Side-chain replacements in a minibinder against MGME1

A protein surface that mixes charged, polar and oily side chains poses a problem of matching: a partner must cover nonpolar groups without cutting charges off from water or from an opposite charge. Such a surface was examined on human mitochondrial genome maintenance exonuclease 1 (MGME1, UniProt Q9BQP7), using a 96-residue minibinder. All structures and effects on binding were computed from models of the complex, and none was measured.

Target sequence: VPQNWFPIFNPERSDKPNASDPSVPLKIPLQRNVIPSVTRVLQQTMTKQQVFLLERWKQRMILELGEDGFKEYTSNVFLQGKRFHEALESILSPQETLKERDENLLKSGYIESVQHILKDVSGVRALESAVQHETLNYIGLLDCVAEYQGKLCVIDWKTSEKPKPFIQSTFDNPLQVVAYMGAMNHDTNYSFQVQCGLIVVAYKDGSPAHPHFMDAELCSQYWTKWLLRLEEYTEKKKNQ

Starting binder sequence: SKTEVIVYIWFEGDSPEELFKAIRRLVEKAEELAKKLGATVTVVWLLEGDEVFIFIEVKGVPEEVRKELAKRLAEEAKKLAEELGLKVEIEVYTKS

Structure prediction before any mutation:
Amino acid sequence: VPQNWFPIFNPERSDKPNASDPSVPLKIPLQRNVIPSVTRVLQQTMTKQQVFLLERWKQRMILELGEDGFKEYTSNVFLQGKRFHEALESILSPQETLKERDENLLKSGYIESVQHILKDVSGVRALESAVQHETLNYIGLLDCVAEYQGKLCVIDWKTSEKPKPFIQSTFDNPLQVVAYMGAMNHDTNYSFQVQCGLIVVAYKDGSPAHPHFMDAELCSQYWTKWLLRLEEYTEKKKNQ
Amino acid sequence: SKTEVIVYIWFEGDSPEELFKAIRRLVEKAEELAKKLGATVTVVWLLEGDEVFIFIEVKGVPEEVRKELAKRLAEEAKKLAEELGLKVEIEVYTKS
């Protein structure tokens, strides 16, 4: 049980944006400072078991590809993920048209993979937008806030390459989503809150992406786990 | 004094739907067995492409019960892989 428990939801906020909301999704700029990011907290609080699993996976990949092949593979996976997020931001922005975009960003299996999900996404309220939890002192950059099948969600997009995908931080995908959610719900740059999450796993070959919906109860459960990770991070920094 | 029985399960397949079914059914089985045997389980999973990594830590009961739960989870994982057409690797890690 975390010593410094804090609620993920803000009862003083509406879970619906105001009717007078701007037609352009929010994009709060990320400002780097001394407070930690969500991803840094998660990376620096990995359990020994998580490190063991990741190391085992790395060794299997190195056996298959060689060390140089593994380095190239992971670099390409990272680049593909960045390009995917850029393409999604472009597609979901109401001010941009496809004519104004780099068409090569839009031609990927990952974008094909999410098409059926995007048909259920509407009411985009934020894209690639910074969040800060001023009380708990952490920051993040959320991918998207939009309605999915009628429910307002923090949406996190993930790439997965067939046949041999791996990303070290994806063990903690639900924690990342709820950390962004909790920060947003208490961030003065936002006037509304979100109680649901969605993790969308897109595939390189264009196979239909898999959505993982997180209702408010599941988000609350993962929020407690996030608070423990944040507490562990804070304690480690005290002992440095 | 800490619980150190861990089940690592790796599934591989070319159907994301079957991989998610495997995750869901294994988590449900883990929770069912934990409730029946009075244990606590923590499940962490990662889905990347055609691979799923699942880590299950078993706590809160004597070592023999933790090993029995781990054995049943390994058996369930093999059953799911066969049923869903997935490749599987399983490792039970025990630390005293």

Round 1 made the replacement P16F in the binder's first helix. The starting binder, the initial working design, could not be placed reliably on the target, so P16 had no assignable contacts. The P16F form was predicted to grip the target just as poorly. It too lacked a dependable placement and was set aside.

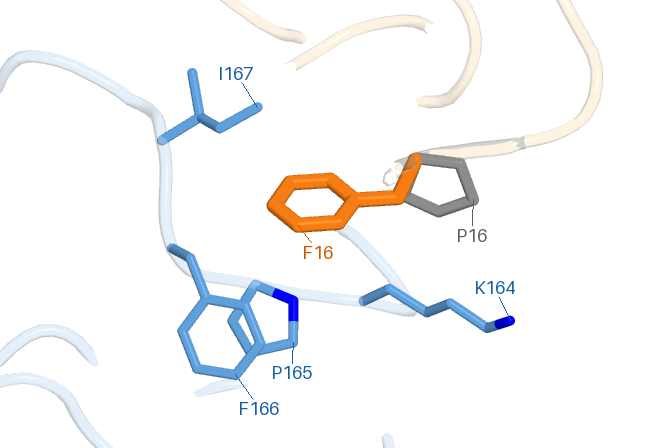
P16F near target K164, P165, F166 and I167, with the old binder overlaid on the new pose (old side chain gray, new orange, target residues blue). The close-ups each come from a single predicted structure, whose polar contacts are dashed; the text follows the consensus of the predictions, so the two can differ.

Round 2 combined R24E in the first helix, L46W in the second strand and R66L in the second helix, again with no earlier contacts to compare. Predicted affinity improved greatly over the working design, and all three were kept. In the now well-defined complex, binder E24 formed a salt bridge with target K71, binder W46 lay against target M46 and L54, and binder L66 made no lasting contact. Charge pairing and a broad ring covering nonpolar side chains plausibly helped, although no replacement was tested alone.

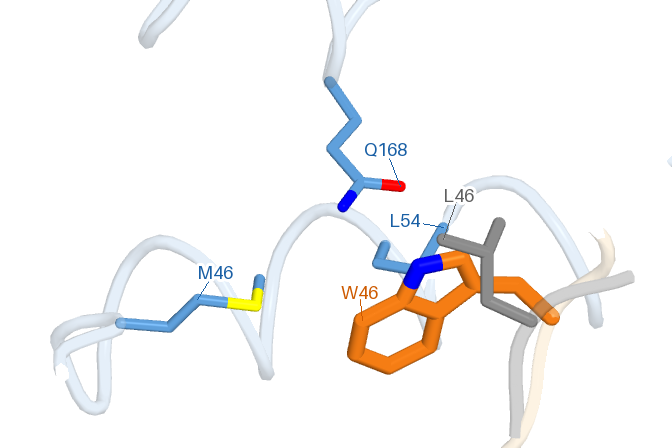
L46W with target M46, L54 and Q168, the old binder overlaid on the new pose.

Round 3 introduced W46Y, F53Q, Y93L and T94L in the strands. Binder W46 had covered target M46 and L54, and binder F53 had touched target Q43. Binder Y93 had hydrogen-bonded to target Q44 and rested against K236, K237 and Q240, while binder T94 had made a backbone hydrogen bond to that same Q240. The variant was predicted to bind far more weakly and was discarded. No reliable complex emerged, perhaps because so much aromatic surface was removed at once.

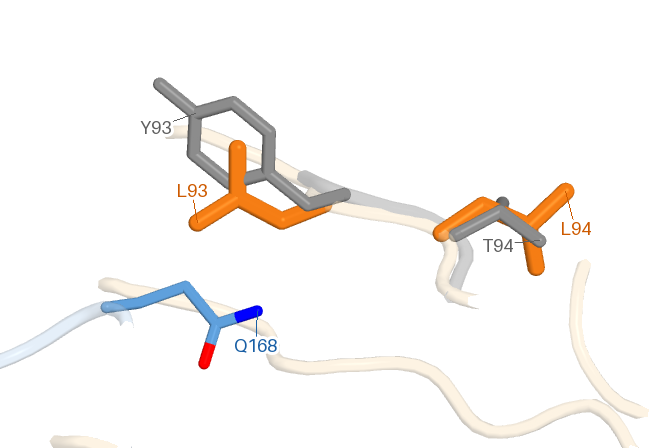
Y93L and T94L with target Q168, the old binder overlaid on the new pose.

Round 4 tested G13L, D14E, V44K, L47T and F53E. In a binder loop, G13 had grazed target F78 and K82, and D14 had paired with that lysine. In the binder strands, V44 had met target V51 and E55, L47 target T74 and F78, and F53 target Q43. The set was flagged for a large predicted loss of affinity and was dropped. The binder again had no trustworthy placement. Putting polar or charged groups at three nonpolar packing positions was a likely cause, though the loop changes could also have contributed.

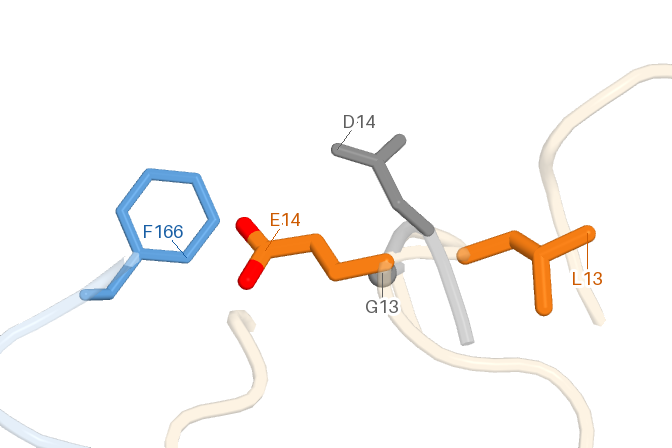
D14E and G13L with target F166, the old binder overlaid on the new pose.

Round 5 comprised I6E, E28K, T42K, L47I and the reversion L66R. Of the old residues, only L47 had consistently touched the target, at T74 and F78. Relative to the working design, the set slightly strengthened the modelled association and was adopted. Binder I47 kept the same partners, E6 formed a salt bridge with target K236, and binder K42 brushed target V51. Elsewhere, binder E91 gained a hydrogen bond to target Q240. The added polar contacts may explain the small gain.

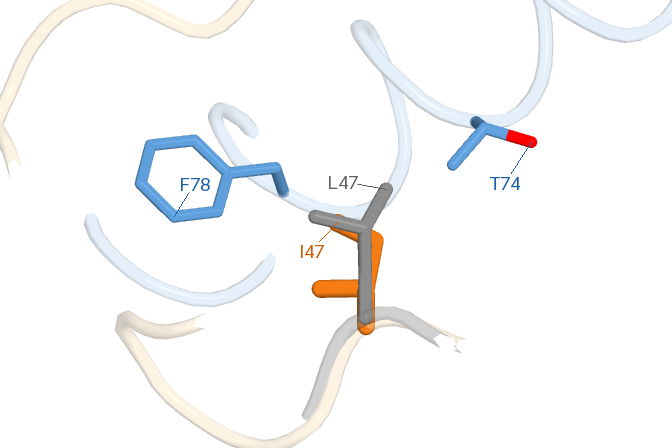
L47I with target T74 and F78.

Round 6 made V65E alone, at a second-helix position with no regular target partner. Predicted affinity stayed about the same, and the replacement was not kept. The glutamate found no partner either, and the contact shifts elsewhere apparently mattered little.

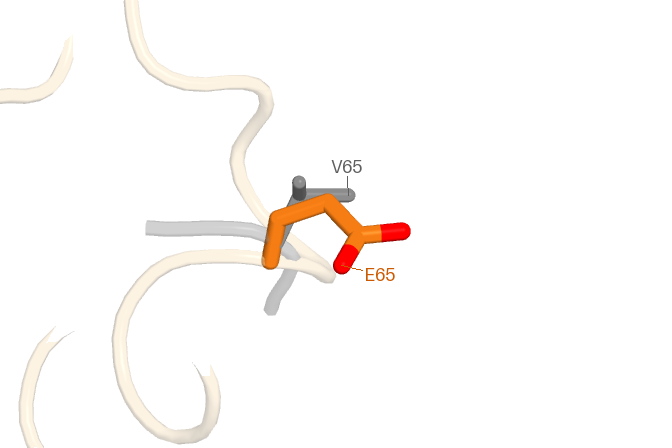
V65E, with no target residue near enough to draw.

Round 7 made E76M, also in the second helix and also without a persistent contact. The E76M form was predicted to grip the target far less tightly and was rejected. The complex could no longer be modelled with confidence, a result the contacts did not explain.

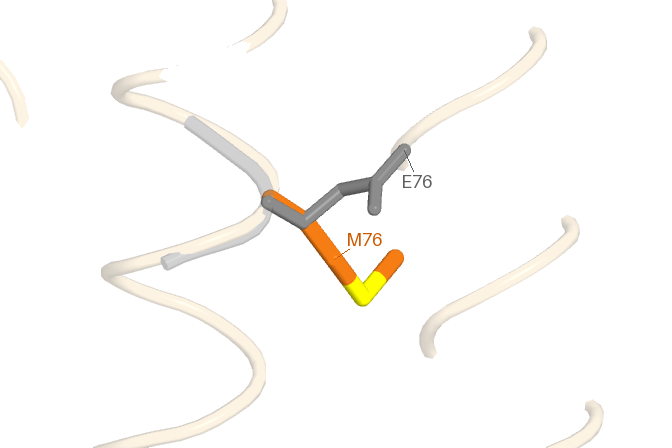
E76M, the old binder overlaid on the new pose, with no target residue in drawing range.

Round 8 paired V44I with R66L. Binder V44 had lain against target V51 and E55, whereas binder R66 had no stable partner. Computed affinity was roughly retained, and the working design stood. The isoleucine additionally reached target L54, suggesting room for a slightly larger branched side chain but no clear benefit.

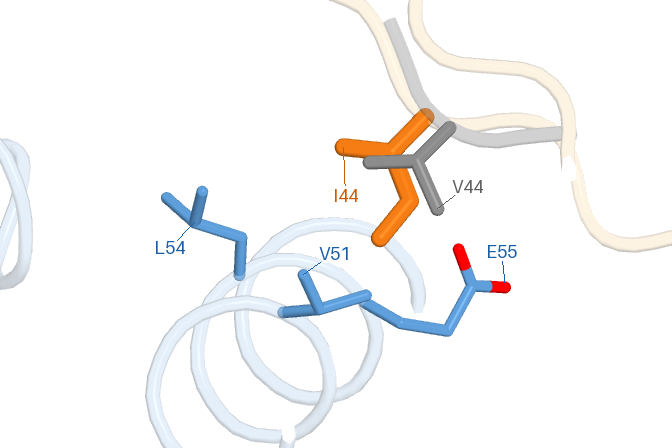
V44I with target V51, L54 and E55.

Round 9 combined V65E, R66L and E68K, at second-helix positions that had not steadily engaged the target. The variant was predicted to bind tighter and became the working design. The new residues also lacked steady contacts, so any effect was presumably indirect, perhaps through helix stabilization by E65 and K68, about a turn apart. V65E and R66L had appeared in neutral variants, but E68K was never isolated and could not be given sole credit.

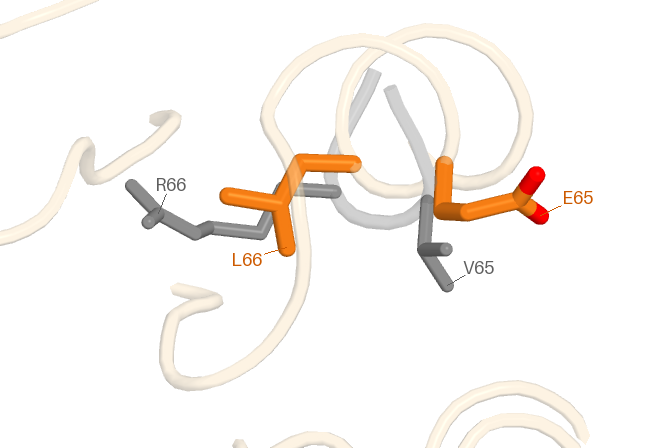
V65E and R66L, with no target residue near enough to draw.

Round 10 introduced W10Y and E24D. Binder W10, in the first strand, had rested on target R40 and Q44 and hydrogen-bonded to Q43, and binder E24 had paired with target K71. The calculation flagged a loss of affinity, and neither replacement was kept. The tyrosine still met R40 and hydrogen-bonded to Q44 but no longer engaged Q43, while the aspartate preserved the salt bridge. Contacts also shifted elsewhere, including loss of the backbone hydrogen bond from binder V92 to target Q240. The smaller side chains may have seated the binder less favorably.

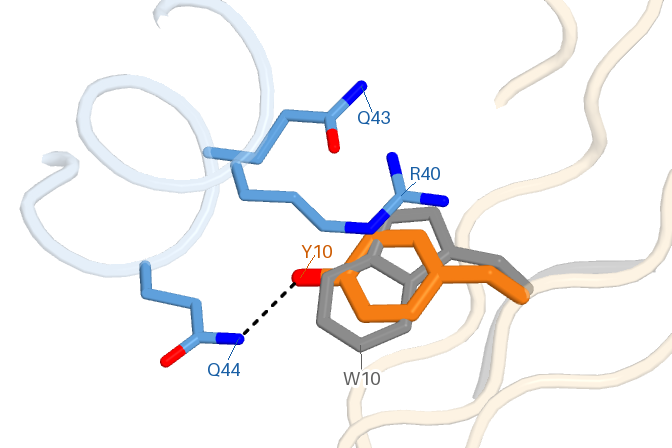
W10Y with target R40, Q43 and Q44.

Round 11 combined E76M with T94V. Binder E76 had no lasting partner, and T94 had only grazed target N239. Relative to the working design, the pair left the predicted association essentially unaltered and was not adopted. The methionine made no steady contact, and the valine still skimmed N239. The large effect of E76M in round 7 thus seemed to depend on the surrounding sequence.

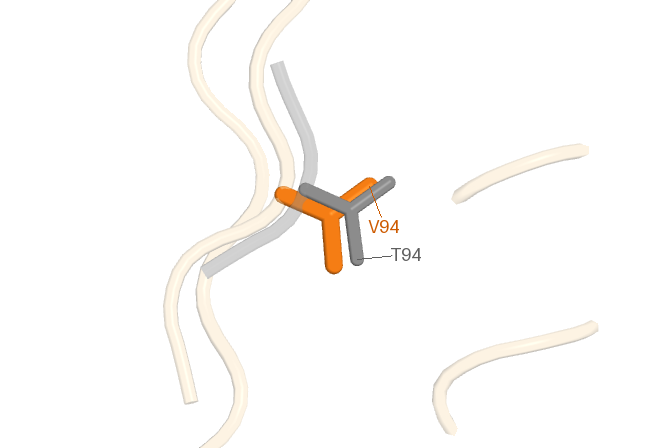
T94V, with no target residue in drawing range.

Round 12 repeated E76M and T94V and added F55Y, at a third-strand position lacking regular target contact. Predicted affinity remained about level, and the working design was unchanged. Binder Y55 gained no partner, which probably explains why its hydroxyl added nothing evident.

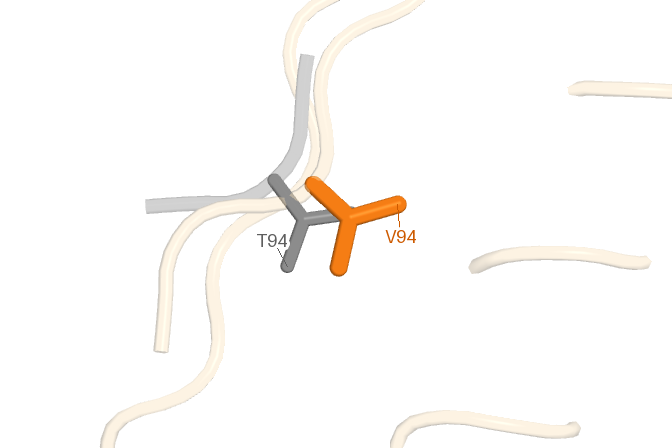
T94V in the F55Y-containing variant, with no target residue near enough to draw.

Round 13 tested V44I, W46F and K87E. Binder V44 had contacted target V51, L54 and E55, binder W46 had covered target M46 and L54, and binder K87 had sat near the like-charged target R32. This form was expected to grip about as tightly and was not carried forward. Binder F46 kept the tryptophan's partners, the like-charge pairing disappeared, and binder E89 formed a salt bridge with R32. However, binder I44 lost target L54, and binder I47 lost target T74 and F78, so gains and losses may have cancelled.

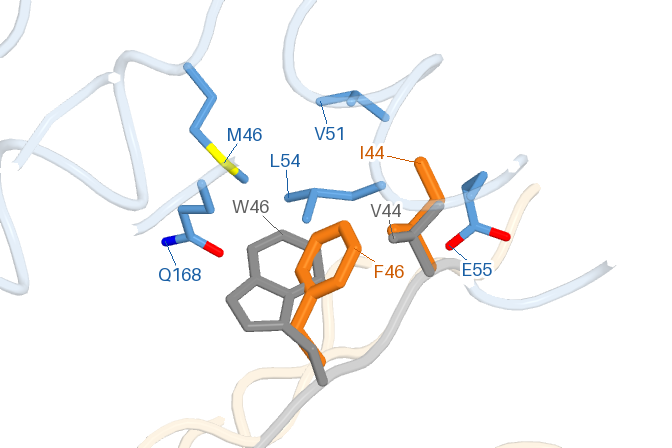
W46F and V44I with target M46, V51, L54, E55 and Q168.

Round 14 comprised W10S, D50F and F53Y. Binder W10 had engaged target R40, Q43 and Q44, the loop residue D50 had touched target F78, and binder F53 had met target Q43 and M46. Modelled affinity was approximately retained, and the variant was not adopted. Binder S10 made no steady contact and Y53 kept only target Q43, but binder F50 spread across target F78, G81, K82 and H85. This new packing may have offset removal of the tryptophan.

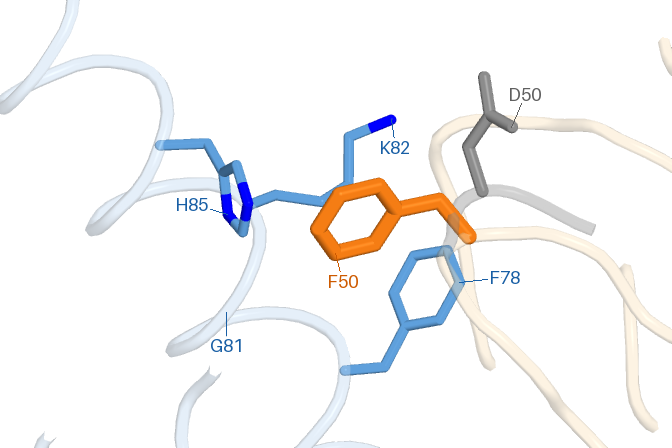
D50F with target F78, G81, K82 and H85.

The best design overall came from round 9 and was predicted to bind far better than the start. It carried I6E, R24E, E28K, T42K, L46W, L47I, V65E, R66L and E68K.

Final binder sequence: SKTEVEVYIWFEGDSPEELFKAIERLVKKAEELAKKLGATVKVVWWIEGDEVFIFIEVKGVPEEELKKLAKRLAEEAKKLAEELGLKVEIEVYTKS

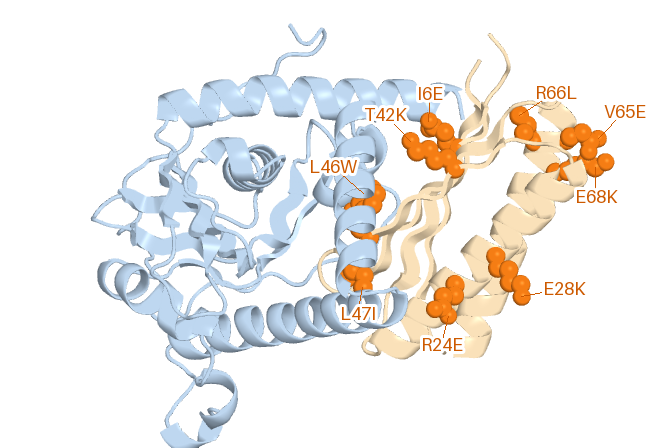
The final complex, with the target pale blue, the binder pale orange and side chains differing from the start as orange spheres.

Taken together, the predictions favored a binder sheet presenting nonpolar side chains to a largely helical site. Binder position 46 suited an aromatic ring over target M46 and L54, with phenylalanine tolerated in one combination. Positions 44 and 47 suited branched aliphatic residues, facing target V51 and L54, and target T74 and F78, respectively. Binder W10, F53 and Y93 laid rings around target Q43 and Q44, although W10 was dispensable alongside D50F and F53Y. Binder P16, L19 and F20 extended the packing along the target helix bearing F78.

Around this core, the models favored acidic binder residues opposite basic target ones: E6 with K236, E12 with R32, D14 with K82, E24 with K71, E51 and E89 with R40, and E91 with K237. These roles rested on modelled contacts and grouped replacements rather than individual tests. The predictions argued against stripping several aromatic contacts together, making the packing positions polar or charged, or shortening residues 10 and 24 at once, and against assuming that second-helix replacements were harmless because they lacked target contacts.